Design review of a minibinder against an archaeal inorganic diphosphatase

The target is an inorganic diphosphatase from Archaea, possibly a single domain of it: MSMEEFDACIEMLAGSSLKHVYNEKLGKLVVHRKSAFPLPKNFNYGFIKGTLSHDGDPLDVFVMSSKRLRLGSTVKARAIGLLYVKDETGIDNKIMAVDSSDKTMGEILELSMLDKEKLNSLIYMLEHNKDGLKGRWTKVYSIGDSKKALLEIRASFKNFRNRNI

Starting binder: MRGARPEEVDLYIEMVFENGRFPYEIYWNGKLVARREAGSLEEFSRQLRAVNAAHMHLPEDVLEDIVEGAQMVREKMLAKQ

Here is the predicted structure of the unmutated complex.
């Protein structure tokens, strides 16, 4: 696989404020709104399948696409960078990626090629989605390039393979 | 991020698709505002809008997103058969 693609499961659509978490084993859907701020245009949110992050959950990813994606679908994606994120519970880094099948997005190789207003809009949403909640906060303290993102992704795949050992 | 509790968010919905129906619960600001069962997507959409008008006052695009979630759970459960 050229450019190290991965499978992302979409839980939250661009422009939506709702996260849809489907439990395959139980056949149960949980829908919740953690923030009153919707995702900016073109950013979908979900997780990278087959990964385990340092908090015990799958690694989180934002997937850029100009296509209308479907909830619960799997999208082949390619990393363009990493947001280094902390919140009140610790490290909560987010992979930034593009939909590999979207030819419009295929020209974006790094976060530095992204429109600054789009990226700043997403960062603003992340840092303010807990406003008004006592003791809750999020800070994006640095940005990593695609190489940094790939290192985090590879580590998360390794963690998943080694789970329960 | 997984396993949010109803009291941790302003809107929380649980739903399954079983026996051709949608049993569901809706919590608004931690308070149970609906525990019902819909016989179709159309019925769920109608019931959701009634609950919304009474308790939540969410905009239409959010309600449509919730109904899309119900459609997804039905599709996934039917595919398992």

All structures and changes in binding described here are computed predictions, not measurements.

1. R2M+V62A. The binder's Arg2, in the N-terminal loop, forms a salt bridge with target Glu11, packs on Asp57 and sits near the like-charged Lys19. Binder Val62, in the second helix, rests on target Leu18. Predicted affinity decreases, so the starting design remains the incumbent, the best so far. Met2 finds no steady partner and Ala62 hardly reaches Leu18. Either the lost charge pair or the thinner packing could be responsible.

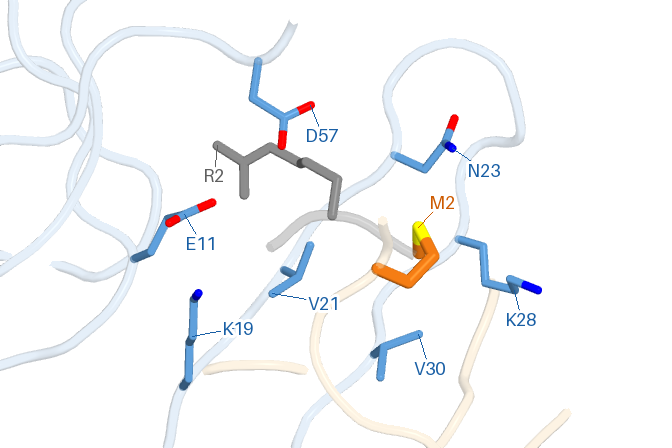
R2M near target Glu11, Lys19 and Asp57, with the old side chain gray, the new one orange and target residues blue. The close-ups each come from a single predicted structure, whose polar contacts are dashed; a bond that most other predictions lack is treated as absent in the text.

2. L11N+E14K. Both positions lie in the binder's first strand, where Leu11 hydrogen-bonds backbone to backbone with target Arg33 and Glu14 packs and pairs charges with target Lys28. The variant is predicted to destabilize the complex severely and is dropped. It cannot be placed on the target with confidence, so its contacts are unknown. Lys14 may repel Lys28, and asparagine, a poor strand former, may weaken the backbone pairing.

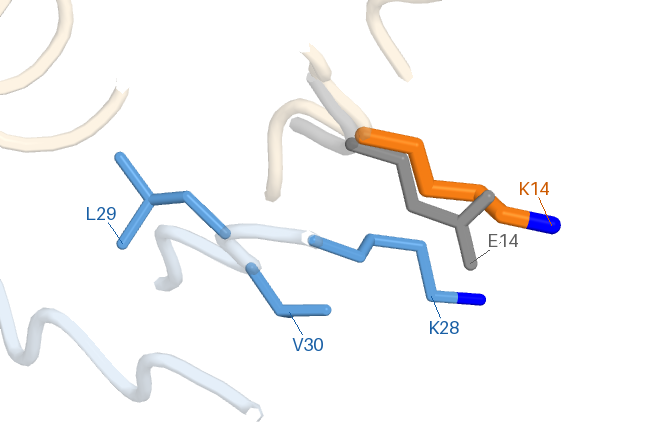
E14K beside target Lys28, Leu29 and Val30, with the variant laid onto the earlier design's pose.

3. A4E+E8D. In the binder's N-terminal loop, Ala4 packs on target His32, while Glu8 has no steady contact. Predicted binding is improved, and this variant becomes the incumbent. Glu4 keeps His32 and extends to target Lys34, packing against it and forming a salt bridge. Asp8 still has no steady partner, so the new charge pair is the likelier cause, although the edits are not tested apart.

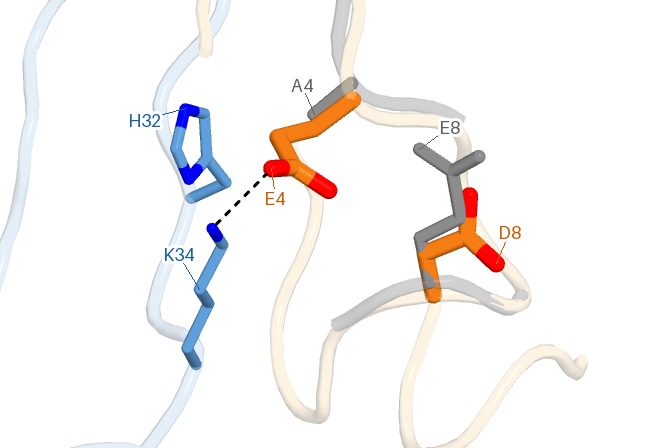
A4E and E8D with target His32 and Lys34.

4. G69A. The binder's Gly69, in the second helix, lightly touches target His20, Leu29 and Leu71. The modelled interaction gets much weaker, and glycine stays. Ala69 packs on His20, but binder Asp65 loses its hydrogen bonds to target Ser16 and His20, and binder Ile66 leaves Leu18. Alanine usually suits a helix, yet here even a methyl group seems to push the helix off the target.

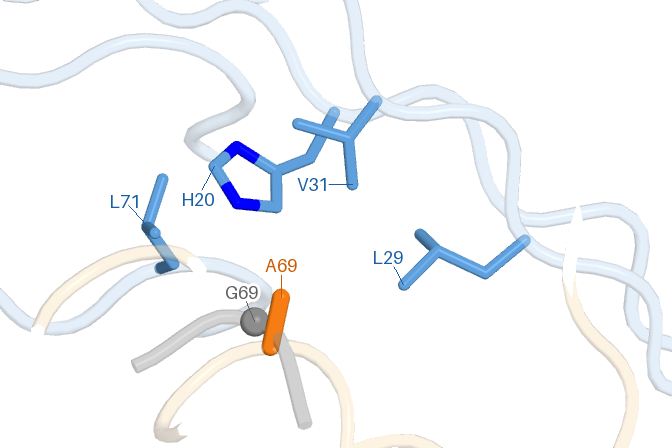
G69A among target His20, Leu29, Val31 and Leu71.

5. A70M+E75K. On the same binder helix, Ala70 grazes target Leu29 and Glu75 forms a salt bridge with target Arg70. Predicted affinity decreases sharply, leaving the incumbent in place. Met70 gains no packing and Lys75 has no steady contact. Binder Met72 also loses target Leu29, and binder Lys80 its hydrogen bond to the Glu24 backbone. Repulsion from Arg70 or the bulk of methionine could each unsettle the helix.

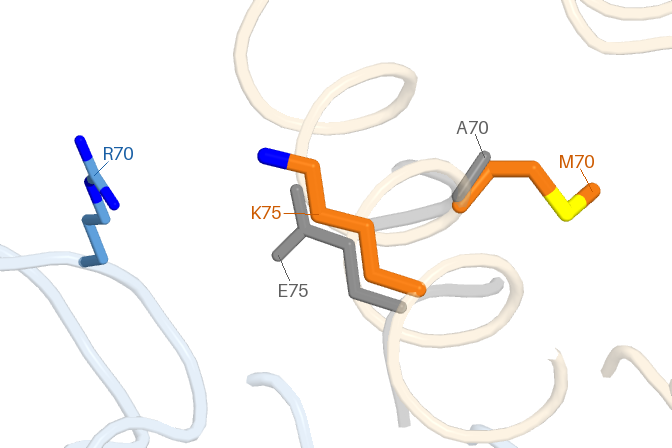
A70M and E75K with target Arg70.

6. K76H. The binder's Lys76, late in the second helix, packs on target Tyr22 and Gly72, pairs with Glu24 and hydrogen-bonds to the Gly72 backbone. This edit is predicted to impair binding greatly and is not kept. His76 retains only the packing on Tyr22. A short, rigid ring probably cannot reach the polar partners available to a long, flexible side chain.

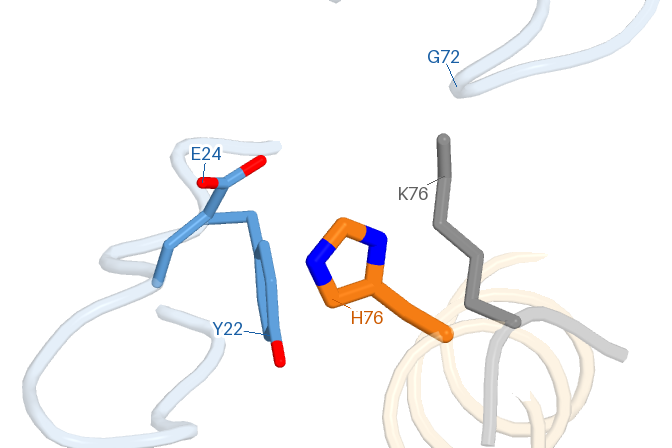
K76H with target Tyr22, Glu24 and Gly72.

7. R2N+E4N. In the incumbent, binder Arg2 pairs with target Glu11 and packs on Val21, Phe47 and Asp57, while binder Glu4 lies against His32 and pairs with Lys34. Predicted binding is reduced, and both charged residues stay. Asn2 has no steady contact, and Asn4 packs and hydrogen-bonds with His32 but misses Lys34. Binder Asp10 also loses its backbone bond to target Arg33, suggesting that the loop's loosened hold extends into the strand.

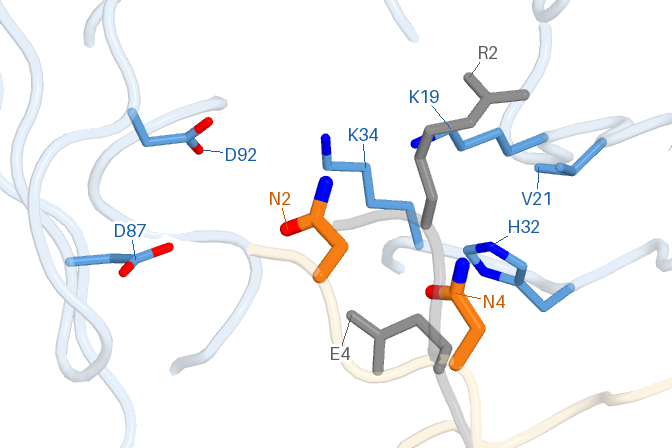
R2N and E4N with target Lys19, Val21, His32 and Lys34, the old binder laid onto the new pose.

8. Y12K+K76Q. Binder Tyr12, in the first strand, packs on target Val30, and binder Lys76 contacts Tyr22, Glu24 and Gly72. Predicted binding is essentially unchanged, so the incumbent stands. Lys12 packs on Val30 and His32. Gln76 gives up the Glu24 salt bridge but keeps Tyr22 and the hydrogen bond to the Gly72 backbone. Since histidine lost that bond, it may matter more than the charge, though Lys12 could be masking a cost.

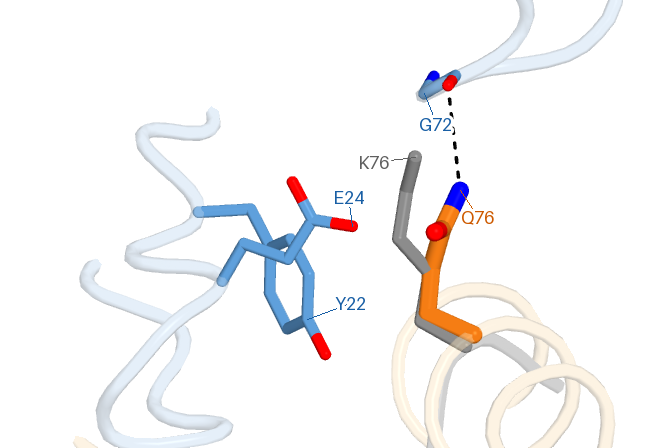
K76Q with target Tyr22, Glu24 and Gly72.

9. E4A+Q71R. Binder Glu4 engages target His32 and Lys34, and binder Gln71, in the second helix, just brushes target Arg70. The variant is predicted to destabilize the complex and is set aside. Ala4 keeps only His32, while Arg71 puts a positive charge close to Arg70. Both edits plausibly worsen the charge match with these basic target residues, and their shares cannot be separated.

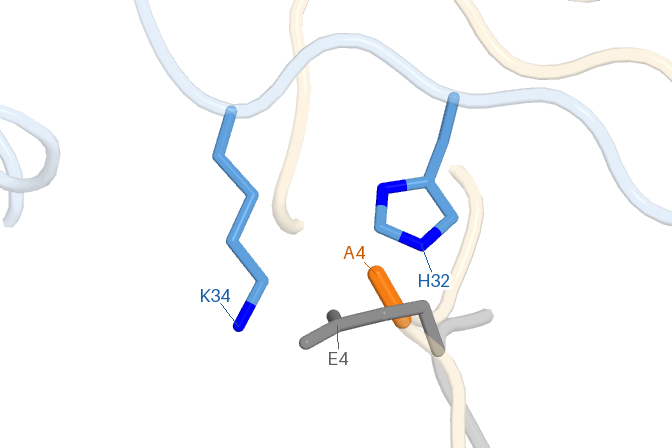
E4A with target His32 and Lys34.

10. D65E+E68F. In the binder's second helix, Asp65 hydrogen-bonds to target Ser16, packs on Leu18 and makes a backbone hydrogen bond with His20, while Glu68 rests on target Leu71. The modelled interaction gets weaker, and the incumbent holds. Glu65 keeps Ser16 and packs on Leu18 and His20, Phe68 stays on Leu71, and binder Ile66 slips off Leu18. These modest shifts do not reveal which edit is costly.

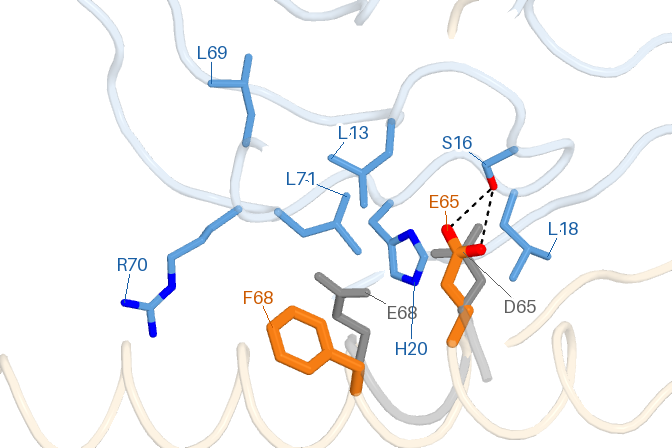
D65E and E68F with target Ser16, Leu18, His20 and Leu71.

11. R2Y+Y12I. Binder Arg2 pairs with target Glu11 and packs on Val21, Phe47 and Asp57, and binder Tyr12 covers Val30. Predicted affinity stays about level, and neither edit is adopted. Tyr2 moves to target Lys34 and Ile12 to His32. Binder Glu4 loses its salt bridge with Lys34, but binder Arg5 gains one with target Glu88 and packs on the like-charged Arg136. The loop apparently finds another arrangement of similar worth.

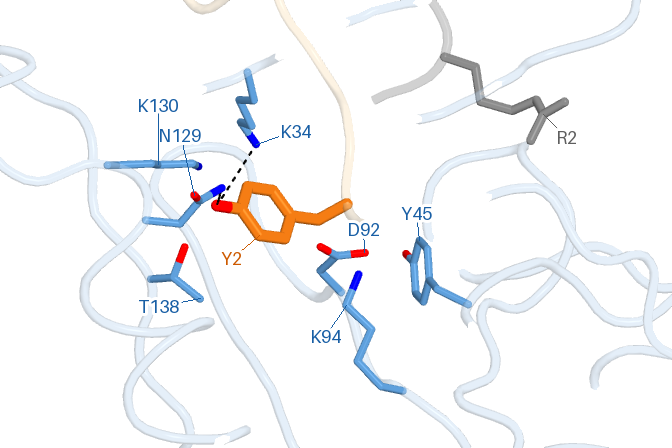
R2Y with target residues including Lys34, Tyr45 and Asp92, the old binder laid onto the new pose.

12. E4F+D65M. Binder Glu4 contacts target His32 and Lys34, and binder Asp65 contacts Ser16, Leu18 and His20. Predicted affinity decreases, so the incumbent is retained. Phe4 packs on both former partners but cannot form a salt bridge. Met65 keeps Leu18 and the backbone bond with His20, and reaches target Leu13, but loses Ser16. The hydrophobic packing seems not to repay the lost polar contacts in this combination.

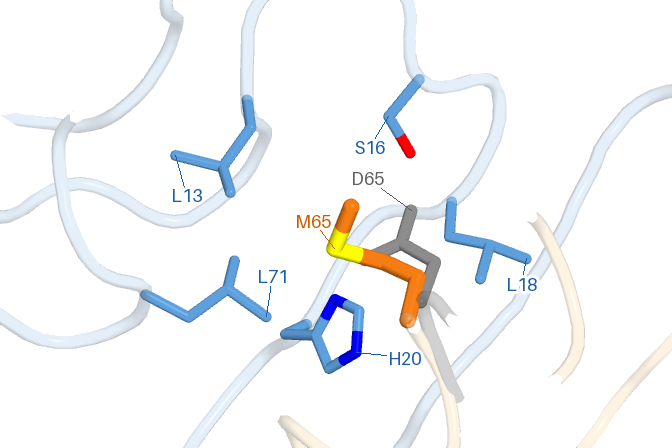
D65M with target Leu13, Ser16, Leu18 and His20.

13. D65E. Binder Asp65, which sits against target Ser16, Leu18 and His20, now changes alone. The edit is predicted to stabilize the complex and enters the incumbent. Glu65 hydrogen-bonds to both Ser16 and His20 and still packs on Leu18, although binder Ile66 leaves Leu18 and binder Glu68 leaves Leu71. The extra methylene probably positions the carboxylate better. This also points to E68F as the costly edit in variant 10.

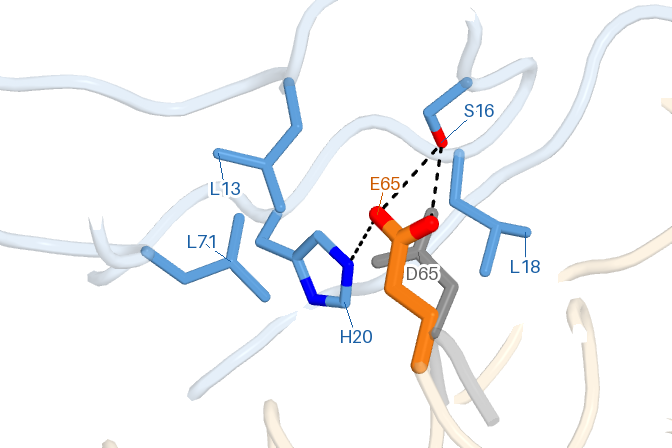
D65E with target Leu13, Ser16, Leu18 and His20.

14. V62E+M77E. Toward opposite ends of the binder's second helix, Val62 packs on target Leu18 and Met77 on target Gly27. The modelled interaction gets stronger, and both edits are carried forward. Glu62 keeps Leu18 and adds packing and a salt bridge with target Arg33. Glu77 keeps Gly27 and hydrogen-bonds to Tyr22. Binder Asp10 also gains a hydrogen bond to target Ser35. Each glutamate adds a polar contact while preserving packing, so either or both may contribute.

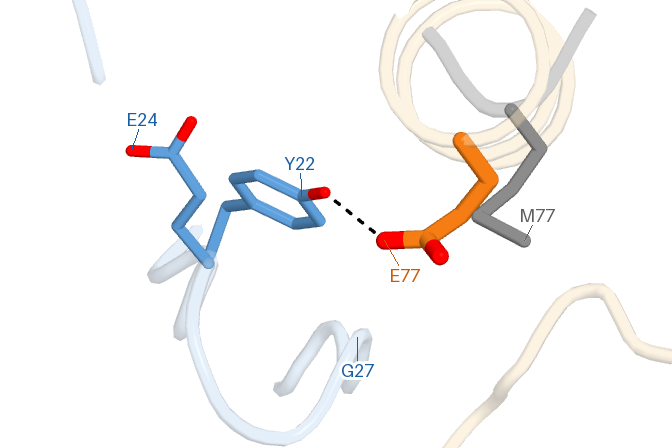
M77E with target Tyr22, Glu24 and Gly27.

15. E62N+E75Q. Binder Glu62 packs on target Leu18 and pairs with Arg33, and binder Glu75 pairs with target Arg70. Predicted binding is about the same, and the glutamates stay. Asn62 keeps Leu18 and hydrogen-bonds to Arg33, while Gln75 scarcely meets Arg70. Neither salt bridge looks essential, though new ones from binder Arg5 to target Glu88 and binder Glu7 to target Arg136 may compensate.

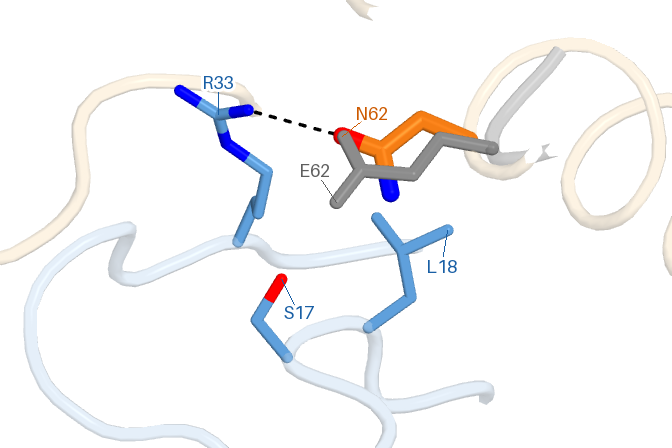
E62N with target Ser17, Leu18 and Arg33.

16. D8E+E65F. In the incumbent, binder Asp8 now packs on target Leu133 and pairs with Arg136, while binder Glu65 hydrogen-bonds to Ser16 and His20 and packs on Leu18. The modelled interaction is neither clearly stronger nor weaker, so the incumbent remains. Glu8 hardly touches Arg136. Phe65 lies against target Leu13, Gly15 and Ser16 and makes a backbone hydrogen bond with His20. Broad aromatic packing may offset the lost polar contacts.

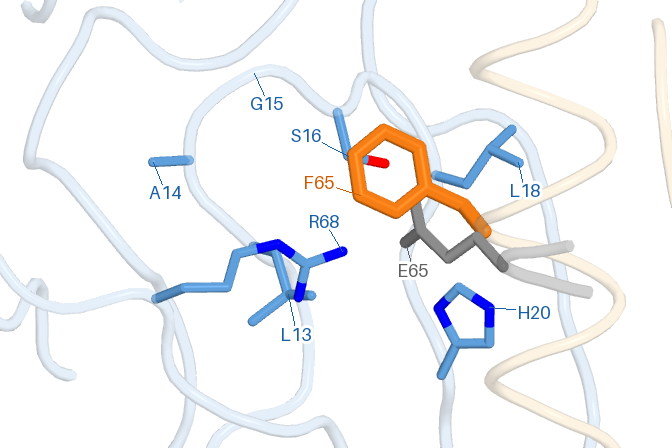
E65F with target Leu13, Gly15, Ser16, Leu18 and His20.

17. Y12F. The binder's Tyr12 packs on target Val30 from the first strand. Predicted affinity shows no real change, and tyrosine is kept. Phe12 packs on Val30 too, so the hydroxyl appears to add little. With lysine and isoleucine also tolerated in paired edits, this position seems permissive.

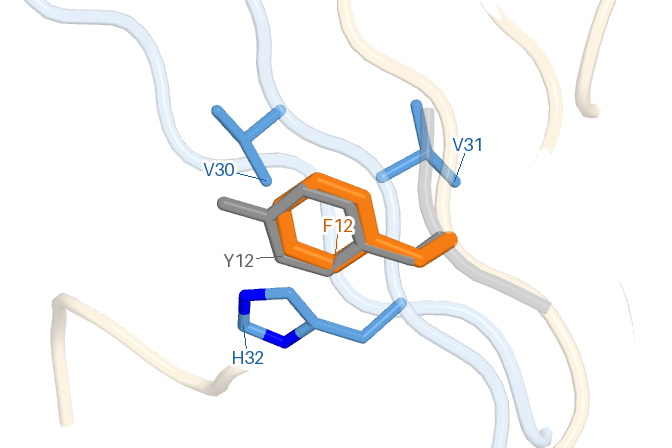
Y12F with target Val30, Val31 and His32.

18. D10S. Binder Asp10, in the first strand, engages target Arg33 through a backbone hydrogen bond, packing and a salt bridge, and also hydrogen-bonds to Ser35. Predicted binding is unchanged, and the edit is not taken up. Ser10 only skims target Arg33 and Lys34. The contacts do not explain why so large a loss costs so little.

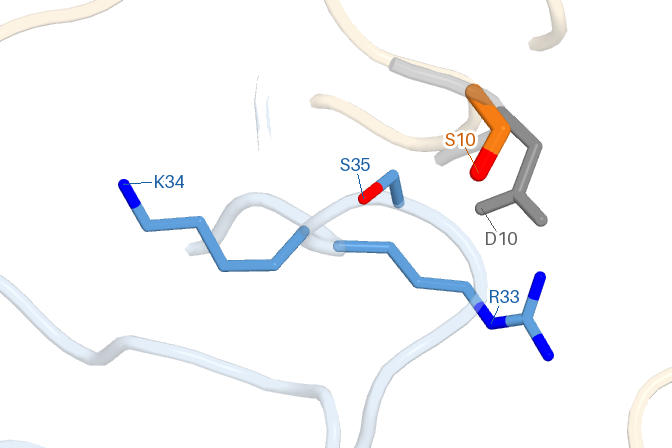
D10S with target Arg33, Lys34 and Ser35.

The best design overall is variant 14, which carries A4E+E8D+V62E+D65E+M77E. It has a confidently modelled interface and is predicted to bind far better than the starting design.

Final binder: MRGERPEDVDLYIEMVFENGRFPYEIYWNGKLVARREAGSLEEFSRQLRAVNAAHMHLPEDELEEIVEGAQMVREKELAKQ

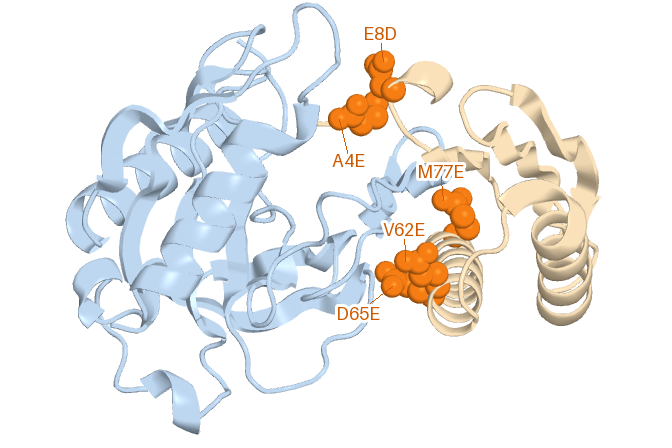
The final complex, with the target pale blue, the binder pale orange and side chains that differ from the start as orange spheres.

The predictions favor a binder that pairs a strand with the target's exposed strand and lays a helix alongside. The backbones of binder Leu11, Ile13 and Met15 bond to target Arg33, Val31 and Leu29, with Glu14 against target Lys28. Positions 10 and 12 tolerate other side chains, but L11N+E14K is a combination to avoid.

On the binder helix, the predictions favor glycine at 69 and a long side chain at 76 that can donate a hydrogen bond to the target's Gly72 backbone. Lysine serves there and glutamine appears to, whereas histidine is strongly disfavored. Binder Met72 and Val73 supply hydrophobic packing around target Leu29 and Tyr22, though neither was varied. Glutamate at 65 is the only edit predicted to help on its own, and phenylalanine is a possible alternative. Position 62 seems to suit a polar side chain that touches both target Leu18 and Arg33, and Glu77 adds a hydrogen bond to target Tyr22.

Around the edges, the predictions favor acidic binder residues facing the target's basic ones, notably Glu4 near Lys34, although individual salt bridges are often expendable. Variants that shorten Arg2 to methionine or asparagine, put phenylalanine at 68, or place a positive charge at 71 or 75 near target Arg70 all have lower predicted affinity, but each carries a second edit.